# Nanobody design against an AlpA family transcriptional regulator

The target is an AlpA family transcriptional regulator from Azonexus.

Target sequence: MVNKEKVLAEEEKLVARQRAEARRAIVHQLLEQFSRLPNEAHVRLPVVMALYACSAATVWRNVKTGAVPVPRKFGSRVTAWNVGELRASLAA

Starting nanobody, numbered sequentially along the chain: QVQLQESGGGLVQAGGSLRLSCAASGRTSGLNTMGWFRQAPGKEREFVAAIILLTGVTKYVDSVKGRFTISRDNSKNTVYLEMNSLKPEDTAVYYCGADSKPYRISTDAEEYDYWGQGTQVTVSS

The predicted pose of the binder on its target:
């Protein structure tokens, strides 16, 4: 008789690994796209999370501390970061 | 387990141009930054330029800004240094360095884990 709890745990580990690999591929793609943008462009939170290798909460915390550049608002609803400012921050 | 091989050095007259290459081989998937340092006789190794491989973010020492351009071709695991308007002061052995540490660029040679053997650049007046 097969241990159902052990089989389910092994399946959960495989799914978690596959999801982790997919997330890393997305991050790699975002960084490649970022590398081709002009300095005048703006990017949103998912790209900033990829650049600083951190969660959304950590990005906002670091905006408050000054470790991540302050974003700009476009109209009242869109928040984005200047690519040139992000590059300067990563080169500091 | 990472090997770096520089090429493209040589003798050039002041005002001339050279293009250096640094090819990385081995277990390159963990590399974050590649860059160039230079060492003139009797001096310490000096940061010249570096690039973050995935983001394309660059940093230059002030004395080469506007004259040197660092770039990368990730499909070849290769970094280039295009050197224009060369001056006698640029004469040195140029070393390629690589670093696996996080996303920021270090100007401290001790932070770089891998080094090439160097290529001589000589700028005559």
């Amino acid at each position: 008789m097969v241990n159902k709890e052990k089989v389910l745990a092994e399946e959960e580990k495989l799914v978690a690994r596959q999801r982790a690999e997919a997330r890393r591929a997305i991050v790699h793609q975002l960084l490649e796209q970022f590398s081709r943008l002009p300095n005048e462009a703006h990017v949103r939170l998912p790209v900033v999370m990829a650049l600083y290798a951190c969660s959304a909460a950590t990005v906002w915390r670091n905006v408050k501390t000054g470790a991540v550049p302050v974003p700009r608002k476009f109209g009242s609803r869109v928040t984005a970061w200047n690519v040139g400012e992000l590059r300067a921050s990563l080169a500091a | 387990q990472v090997q770096l091989q520089e090429s493209g050095g040589g003798l050039v007259q002041a005002g001339g141009s050279l293009r250096l290459s640094c090819a990385a081989s081995g277990r390159t998937s963990g590399l974050n930054t590649m860059g160039w340092f230079r060492q003139a006789p009797g001096k310490e190794r000096e940061f010249v330029a570096a690039i973050i491989l995935l983001t394309g973010v660059t940093k230059y020492v002030d004395s080469v800004k506007g004259r040197f351009t660092i770039s990368r071709d990730n499909s070849k695991n290769t970094v280039y240094l295009e050197m224009n308007s060369l001056k006698p002061e640029d004469t040195a052995v140029y070393y390629c360095g690589a670093d696996s540490k996080p996303y920021r660029i270090s100007t401290d040679a001790e932070e770089y884990d891998y080094w090439g053997q160097g290529t001589q650049v000589t700028v005559s007046s």

All structures and binding effects here are computed rather than measured, so they may be mistaken.

## Candidate 1

Problem: How does L54N + Y103W, in the binder's CDR2 and CDR3 loops, compare with the starting design, our first reference?

Solution: It is a poorer predicted binder. In the reference, Leu54 rests against target His28 and Leu31, and Tyr103 against target Tyr52 and Leu90. The candidate has no reliable pose. Polar asparagine may suit the greasy contact less well, or tryptophan may be too large.

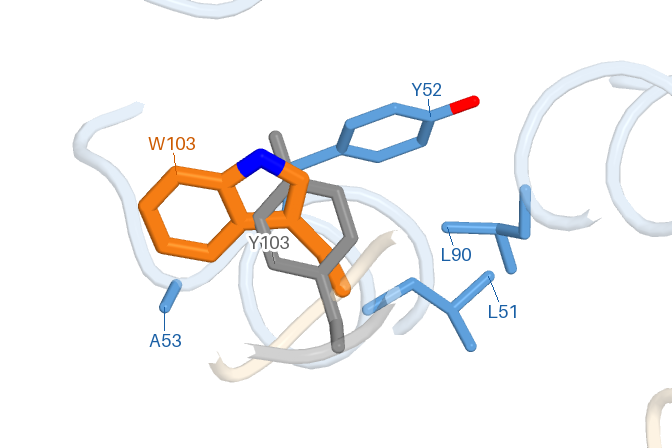
Y103W with target Leu51, Tyr52 and Leu90, showing the old side chain in gray, the new in orange and the target in blue. Dashes in these pictures mark polar contacts in a single prediction; a bond that most other predictions lack is treated as absent in the text.

## Candidate 2

Problem: What does T55L + V57F do in CDR2?

Solution: It makes a poorer predicted binder, with an uncertain placement. Reference Thr55 nestles against target Leu31, Phe34 and Leu51, while Val57 meets target Arg87, Leu90 and Ala91. Both substitutions enlarge compact, beta-branched side chains, so crowding is plausible at either site.

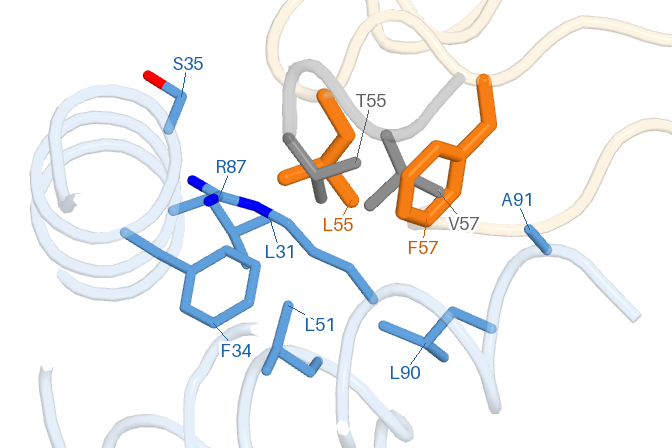
T55L + V57F with target Leu31, Phe34, Leu51, Arg87, Leu90 and Ala91.

## Candidate 3

Problem: How does L54I + G56I fare in CDR2?

Solution: This is a poorer predicted binder, and no dependable pose emerges. Isoleucine keeps position 54 hydrophobic, but reference Gly56 only grazes target Ser35. Replacing glycine adds bulk and restricts the backbone, which may distort the loop, though neither substitution is isolated.

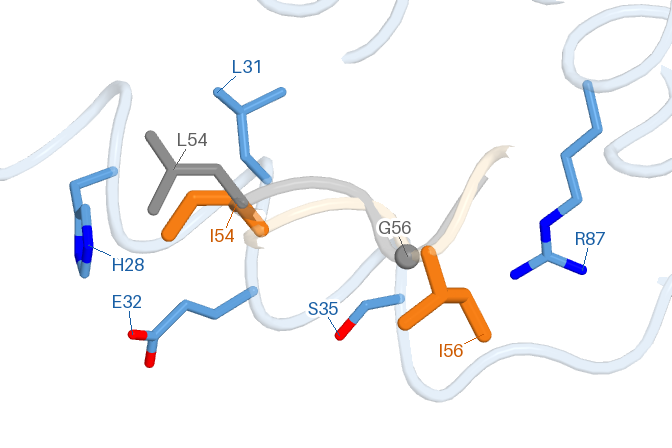
L54I + G56I with target His28, Leu31, Glu32 and Ser35.

## Candidate 4

Problem: What is the effect of A109P in CDR3?

Solution: The candidate is a comparable predicted binder, so the reference stays. Neither alanine nor proline makes lasting contact with the target, and the loop appears to tolerate the more rigid residue.

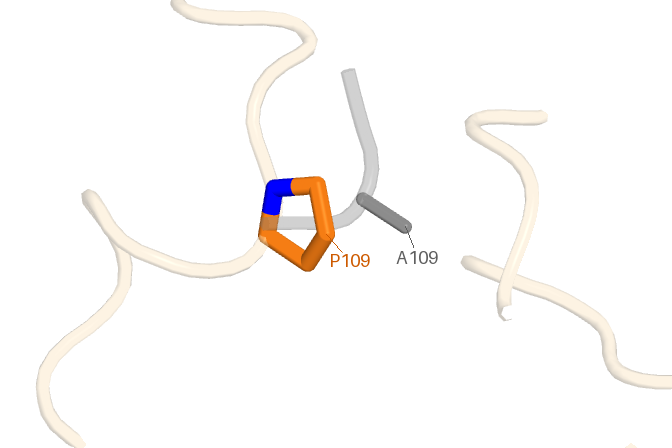
A109P, with no target residue close enough to draw.

## Candidate 5

Problem: How does T58I in CDR2 compare?

Solution: It is a better predicted binder and becomes the reference. Threonine and isoleucine both just brush target Ala91, so contacts do not explain the gain. The more hydrophobic side chain might steady the segment carrying binder Val57 and Lys59.

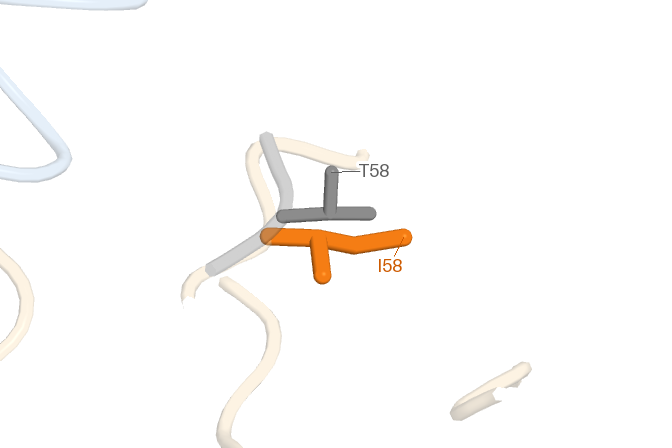
T58I, with no target residue near enough to show.

## Candidate 6

Problem: What follows from M34V + A109P, in CDR1 and CDR3?

Solution: The result is a better predicted binder, and both substitutions are kept. Neither position touches the target consistently, before or after, so any effect is presumably indirect. The earlier neutrality of A109P hints at a role for Val34, but M34V is never tested alone.

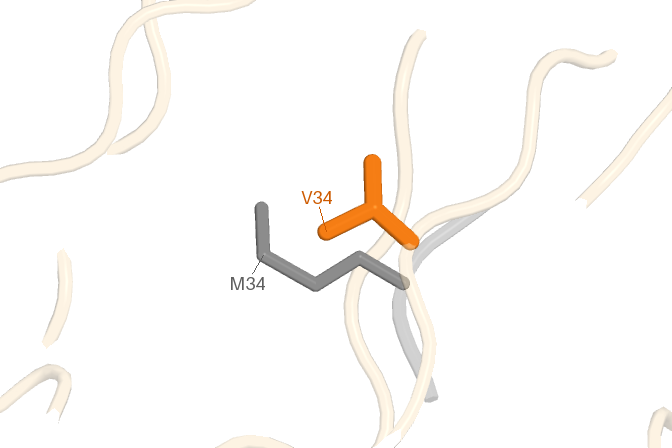
M34V, with no target residue within drawing range.

## Candidate 7

Problem: How does I58S + R104F, in CDR2 and CDR3, perform?

Solution: It is a much poorer predicted binder, without a trustworthy pose. Reference Arg104 hydrogen-bonds to the backbone of target Ser89, which a phenylalanine side chain cannot do. Serine also removes the helpful Ile58, so either change could be responsible.

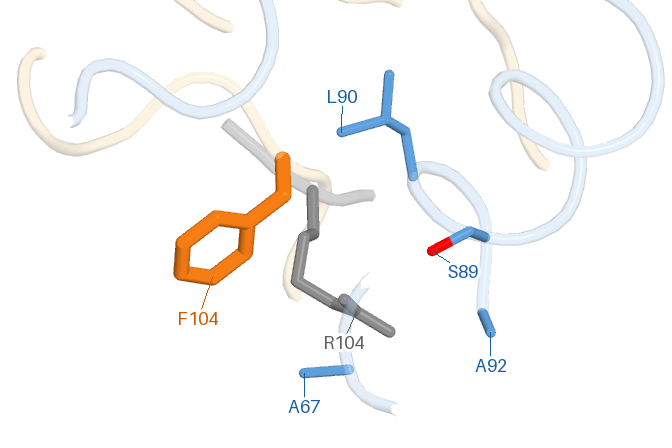
R104F with target Ala67, Ser89, Leu90 and Ala92.

## Candidate 8

Problem: What does T55I alone do in CDR2?

Solution: It gives a much poorer predicted binder, with no settled pose. Reference Thr55 lies against target Leu31, Phe34 and Leu51, a hydrophobic patch that would seem to suit isoleucine. The contacts do not explain the loss, though the extra bulk may fit badly with the present binder neighbors.

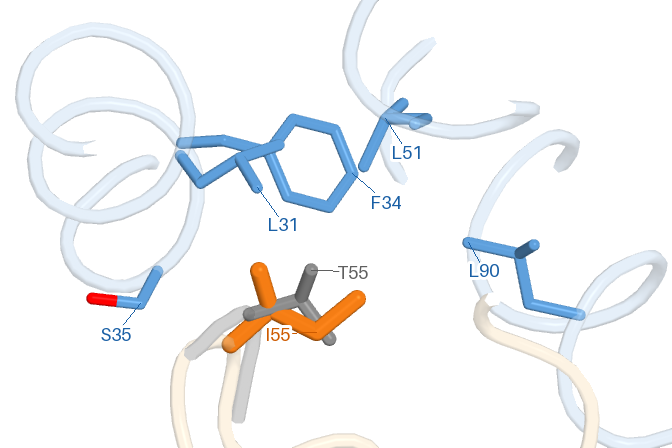
T55I with target Leu31, Phe34 and Leu51.

## Candidate 9

Problem: What happens with Y103S + R104E in CDR3?

Solution: This candidate is a much poorer predicted binder and cannot be placed reliably. Tyr103 now only skims target Leu51 and Leu90, and serine offers still less surface. Glutamate reverses the charge at 104 and cannot donate arginine's hydrogen bond to the target Ser89 backbone, a plausible contributor.

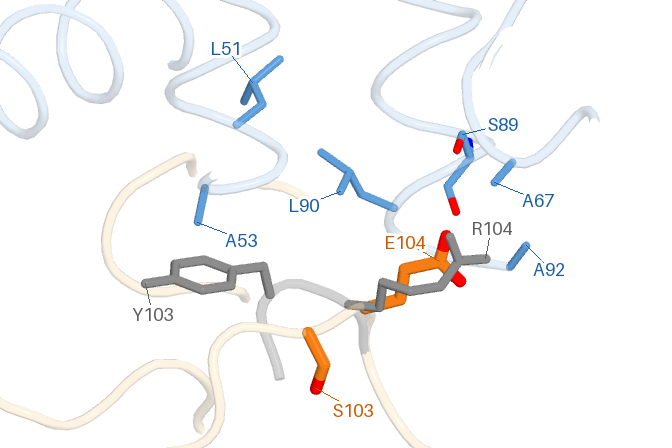
Y103S + R104E laid onto the earlier design's pose, with target Leu51, Ser89 and Leu90.

## Candidate 10

Problem: How does L54I + T55I + Y103L, spanning CDR2 and CDR3, compare?

Solution: It is a better predicted binder, and all three substitutions carry forward. Ile54 retains target His28 and Leu31 and adds Glu32. Ile55 keeps threonine's partners, target Leu31, Phe34 and Leu51. Leu103 settles against target Leu31, where tyrosine had only glancing contacts with Leu51 and Leu90. Binder framework Arg72 loses its hydrogen bond to target Ser35.

Three aliphatic side chains now surround target Leu31. Since T55I alone was harmful, its value evidently depends on its neighbors. Perhaps the smaller Leu103 makes room for it.

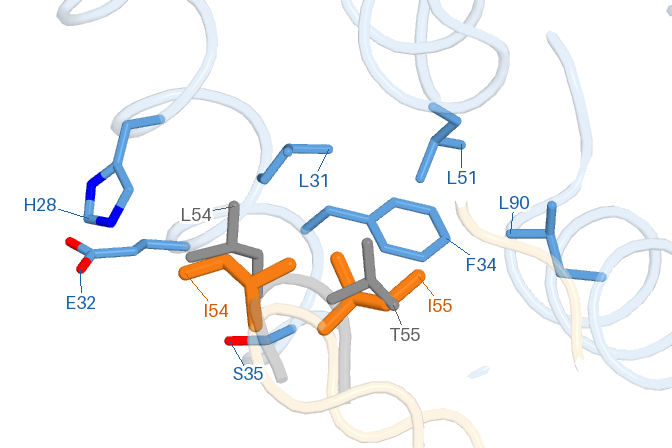
L54I + T55I with target His28, Leu31, Glu32, Phe34 and Leu51.

## Candidate 11

Problem: What does N32K + D99R do in CDR1 and CDR3?

Solution: A better predicted binder results, and it becomes the reference. Neither site has a persistent target contact in either design. The pair adds positive charge and might alter loop shape, but the contacts offer no explanation.

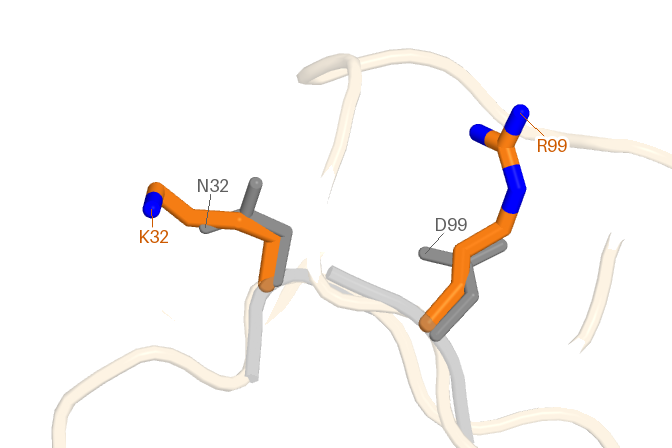
N32K + D99R, with no target residue close enough to draw.

## Candidate 12

Problem: How does K59R + R104A, in CDR2 and CDR3, fare?

Solution: It is a much poorer predicted binder. Arg59 preserves lysine's packing and backbone hydrogen bond with target Ala91, and adds a bond to the backbone of Ala92, in a target loop. Arg104 only brushes target Tyr52 and Leu90 in this reference, and alanine brushes Leu90 alone. Losing arginine's reach may matter, but these contacts do not account for so large a drop.

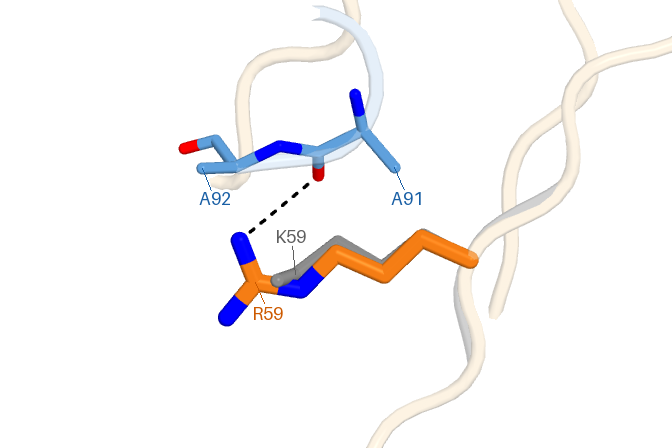
K59R with target Ala91 and Ala92.

## Candidate 13

Problem: What is the effect of I55T + L103A, in CDR2 and CDR3?

Solution: The pair yields a much poorer predicted binder. Thr55 keeps target Leu31 and Phe34 but loses Leu51. Leu103 lies against target Leu31 and Leu51 in the reference, whereas alanine merely grazes Leu90. Shrinking both side chains probably leaves this hydrophobic patch underfilled.

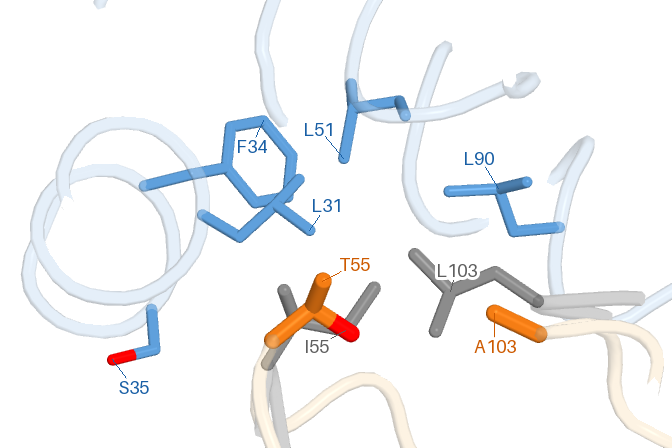
I55T + L103A with target Leu31, Phe34, Leu51 and Leu90.

## Candidate 14

Problem: How does V57L + I105D, in CDR2 and CDR3, compare?

Solution: It is a much poorer predicted binder, with no reliable pose. Reference Val57 contacts target Arg87, Leu90 and Ala91. Ile105 also covers target Ala91, and its backbone hydrogen-bonds to that of target Leu90. Aspartate would put charge against a nonpolar surface, while leucine may overfill valine's space.

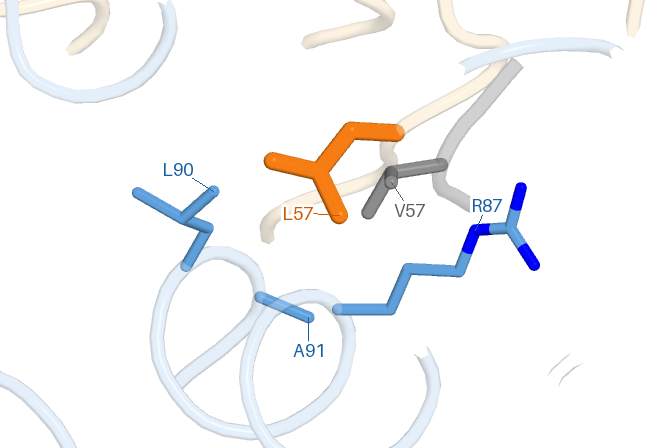
V57L with target Arg87, Leu90 and Ala91.

## Candidate 15

Problem: What does P102E + S106K do in CDR3?

Solution: This is a better predicted binder, and both substitutions are adopted. Neither position steadily touches the target, before or after. They flank the contacting binder residues 103 to 105, so a change in how the loop presents that stretch is possible, though the contacts do not show it.

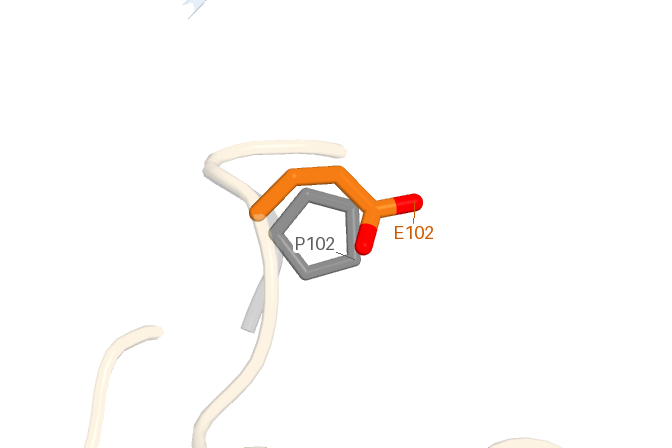
P102E, with no target residue near enough to show.

## Candidate 16

Problem: How does I58M in CDR2 perform?

Solution: It is a comparable predicted binder and is not kept. Methionine, like isoleucine, only skims target Ala91, and binder Lys59 stops packing against that residue at no evident cost. Either hydrophobic side chain seems acceptable here.

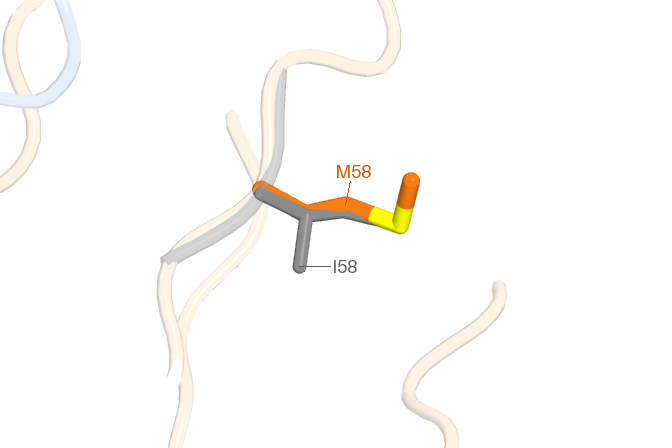
I58M, with no target residue within drawing range.

## Candidate 17

Problem: What follows from I52F in CDR2?

Solution: The candidate is a much poorer predicted binder. Ile52 lightly touches target Leu90, whereas phenylalanine makes no lasting target contact, and binder Leu103 loses its packing against target Leu31. The larger ring may displace neighboring binder side chains.

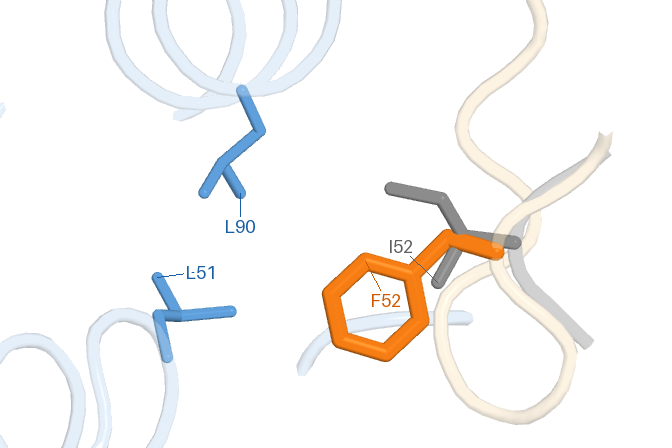
I52F with target Leu51 and Leu90.

## Candidate 18

Problem: How does I54L + V57Y + R104Y, across CDR2 and CDR3, fare?

Solution: It is a much poorer predicted binder, and its pose is uncertain. In the reference, Ile54 meets target His28, Leu31 and Glu32, Val57 meets target Arg87 and Ala91, and Arg104 hydrogen-bonds to the target Ser89 backbone. Leucine was workable at 54 earlier, so the bulky tyrosines are likelier causes, though none of the three is isolated.

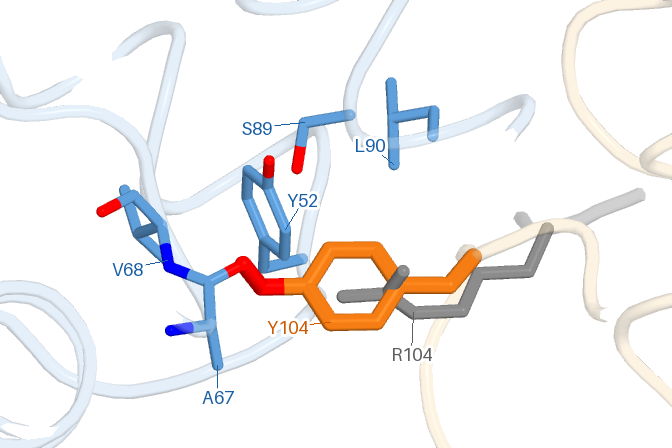
R104Y with target Tyr52, Ala67, Ser89 and Leu90.

## The best design and what the target wants

Candidate 15 is the best overall, a much better predicted binder than the start, with a confidently modelled interface. It carries N32K + M34V + L54I + T55I + T58I + D99R + P102E + Y103L + S106K + A109P.

Final sequence: QVQLQESGGGLVQAGGSLRLSCAASGRTSGLKTVGWFRQAPGKEREFVAAIILIIGVIKYVDSVKGRFTISRDNSKNTVYLEMNSLKPEDTAVYYCGARSKELRIKTDPEEYDYWGQGTQVTVSS

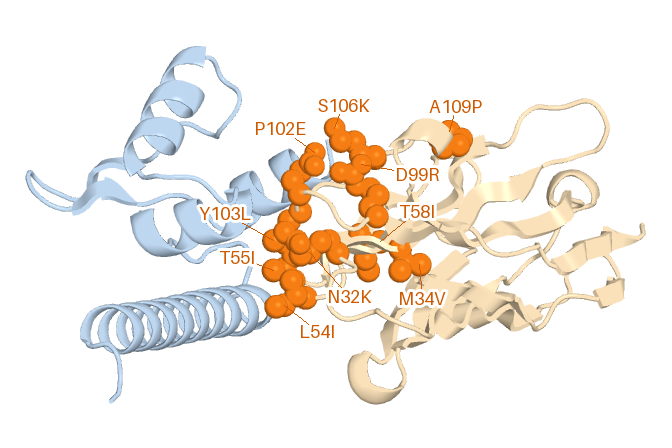
The whole final complex, with the target pale blue, the binder pale orange and side chains that differ from the start as orange spheres.

The predictions favor medium-sized aliphatic side chains on the target's helical patch around Leu31, Phe34 and Leu51. Binder Ile54, Ile55 and Leu103 supply these as a set, since isoleucine at 55 is harmful when introduced alone.

At the target's C-terminal end, the predictions favor compact Val57 against Arg87 and Ala91, and nonpolar Ile105 against Ala91. Hydrogen bonds to the target backbone complete the site: binder Lys59 to Ala91, Arg104 to Ser89, and the Ile105 backbone to Leu90. Changes with little or no target contact also help, including a hydrophobic residue at binder position 58 and the pairs at 32 and 99, 34 and 109, and 102 and 106.

The predictions argue against phenylalanine at binder position 52 and against shrinking 55 and 103 together. Enlarging Gly56 or Val57, replacing Arg104 and putting charge at 105 also look unfavorable, though each is seen only alongside other substitutions.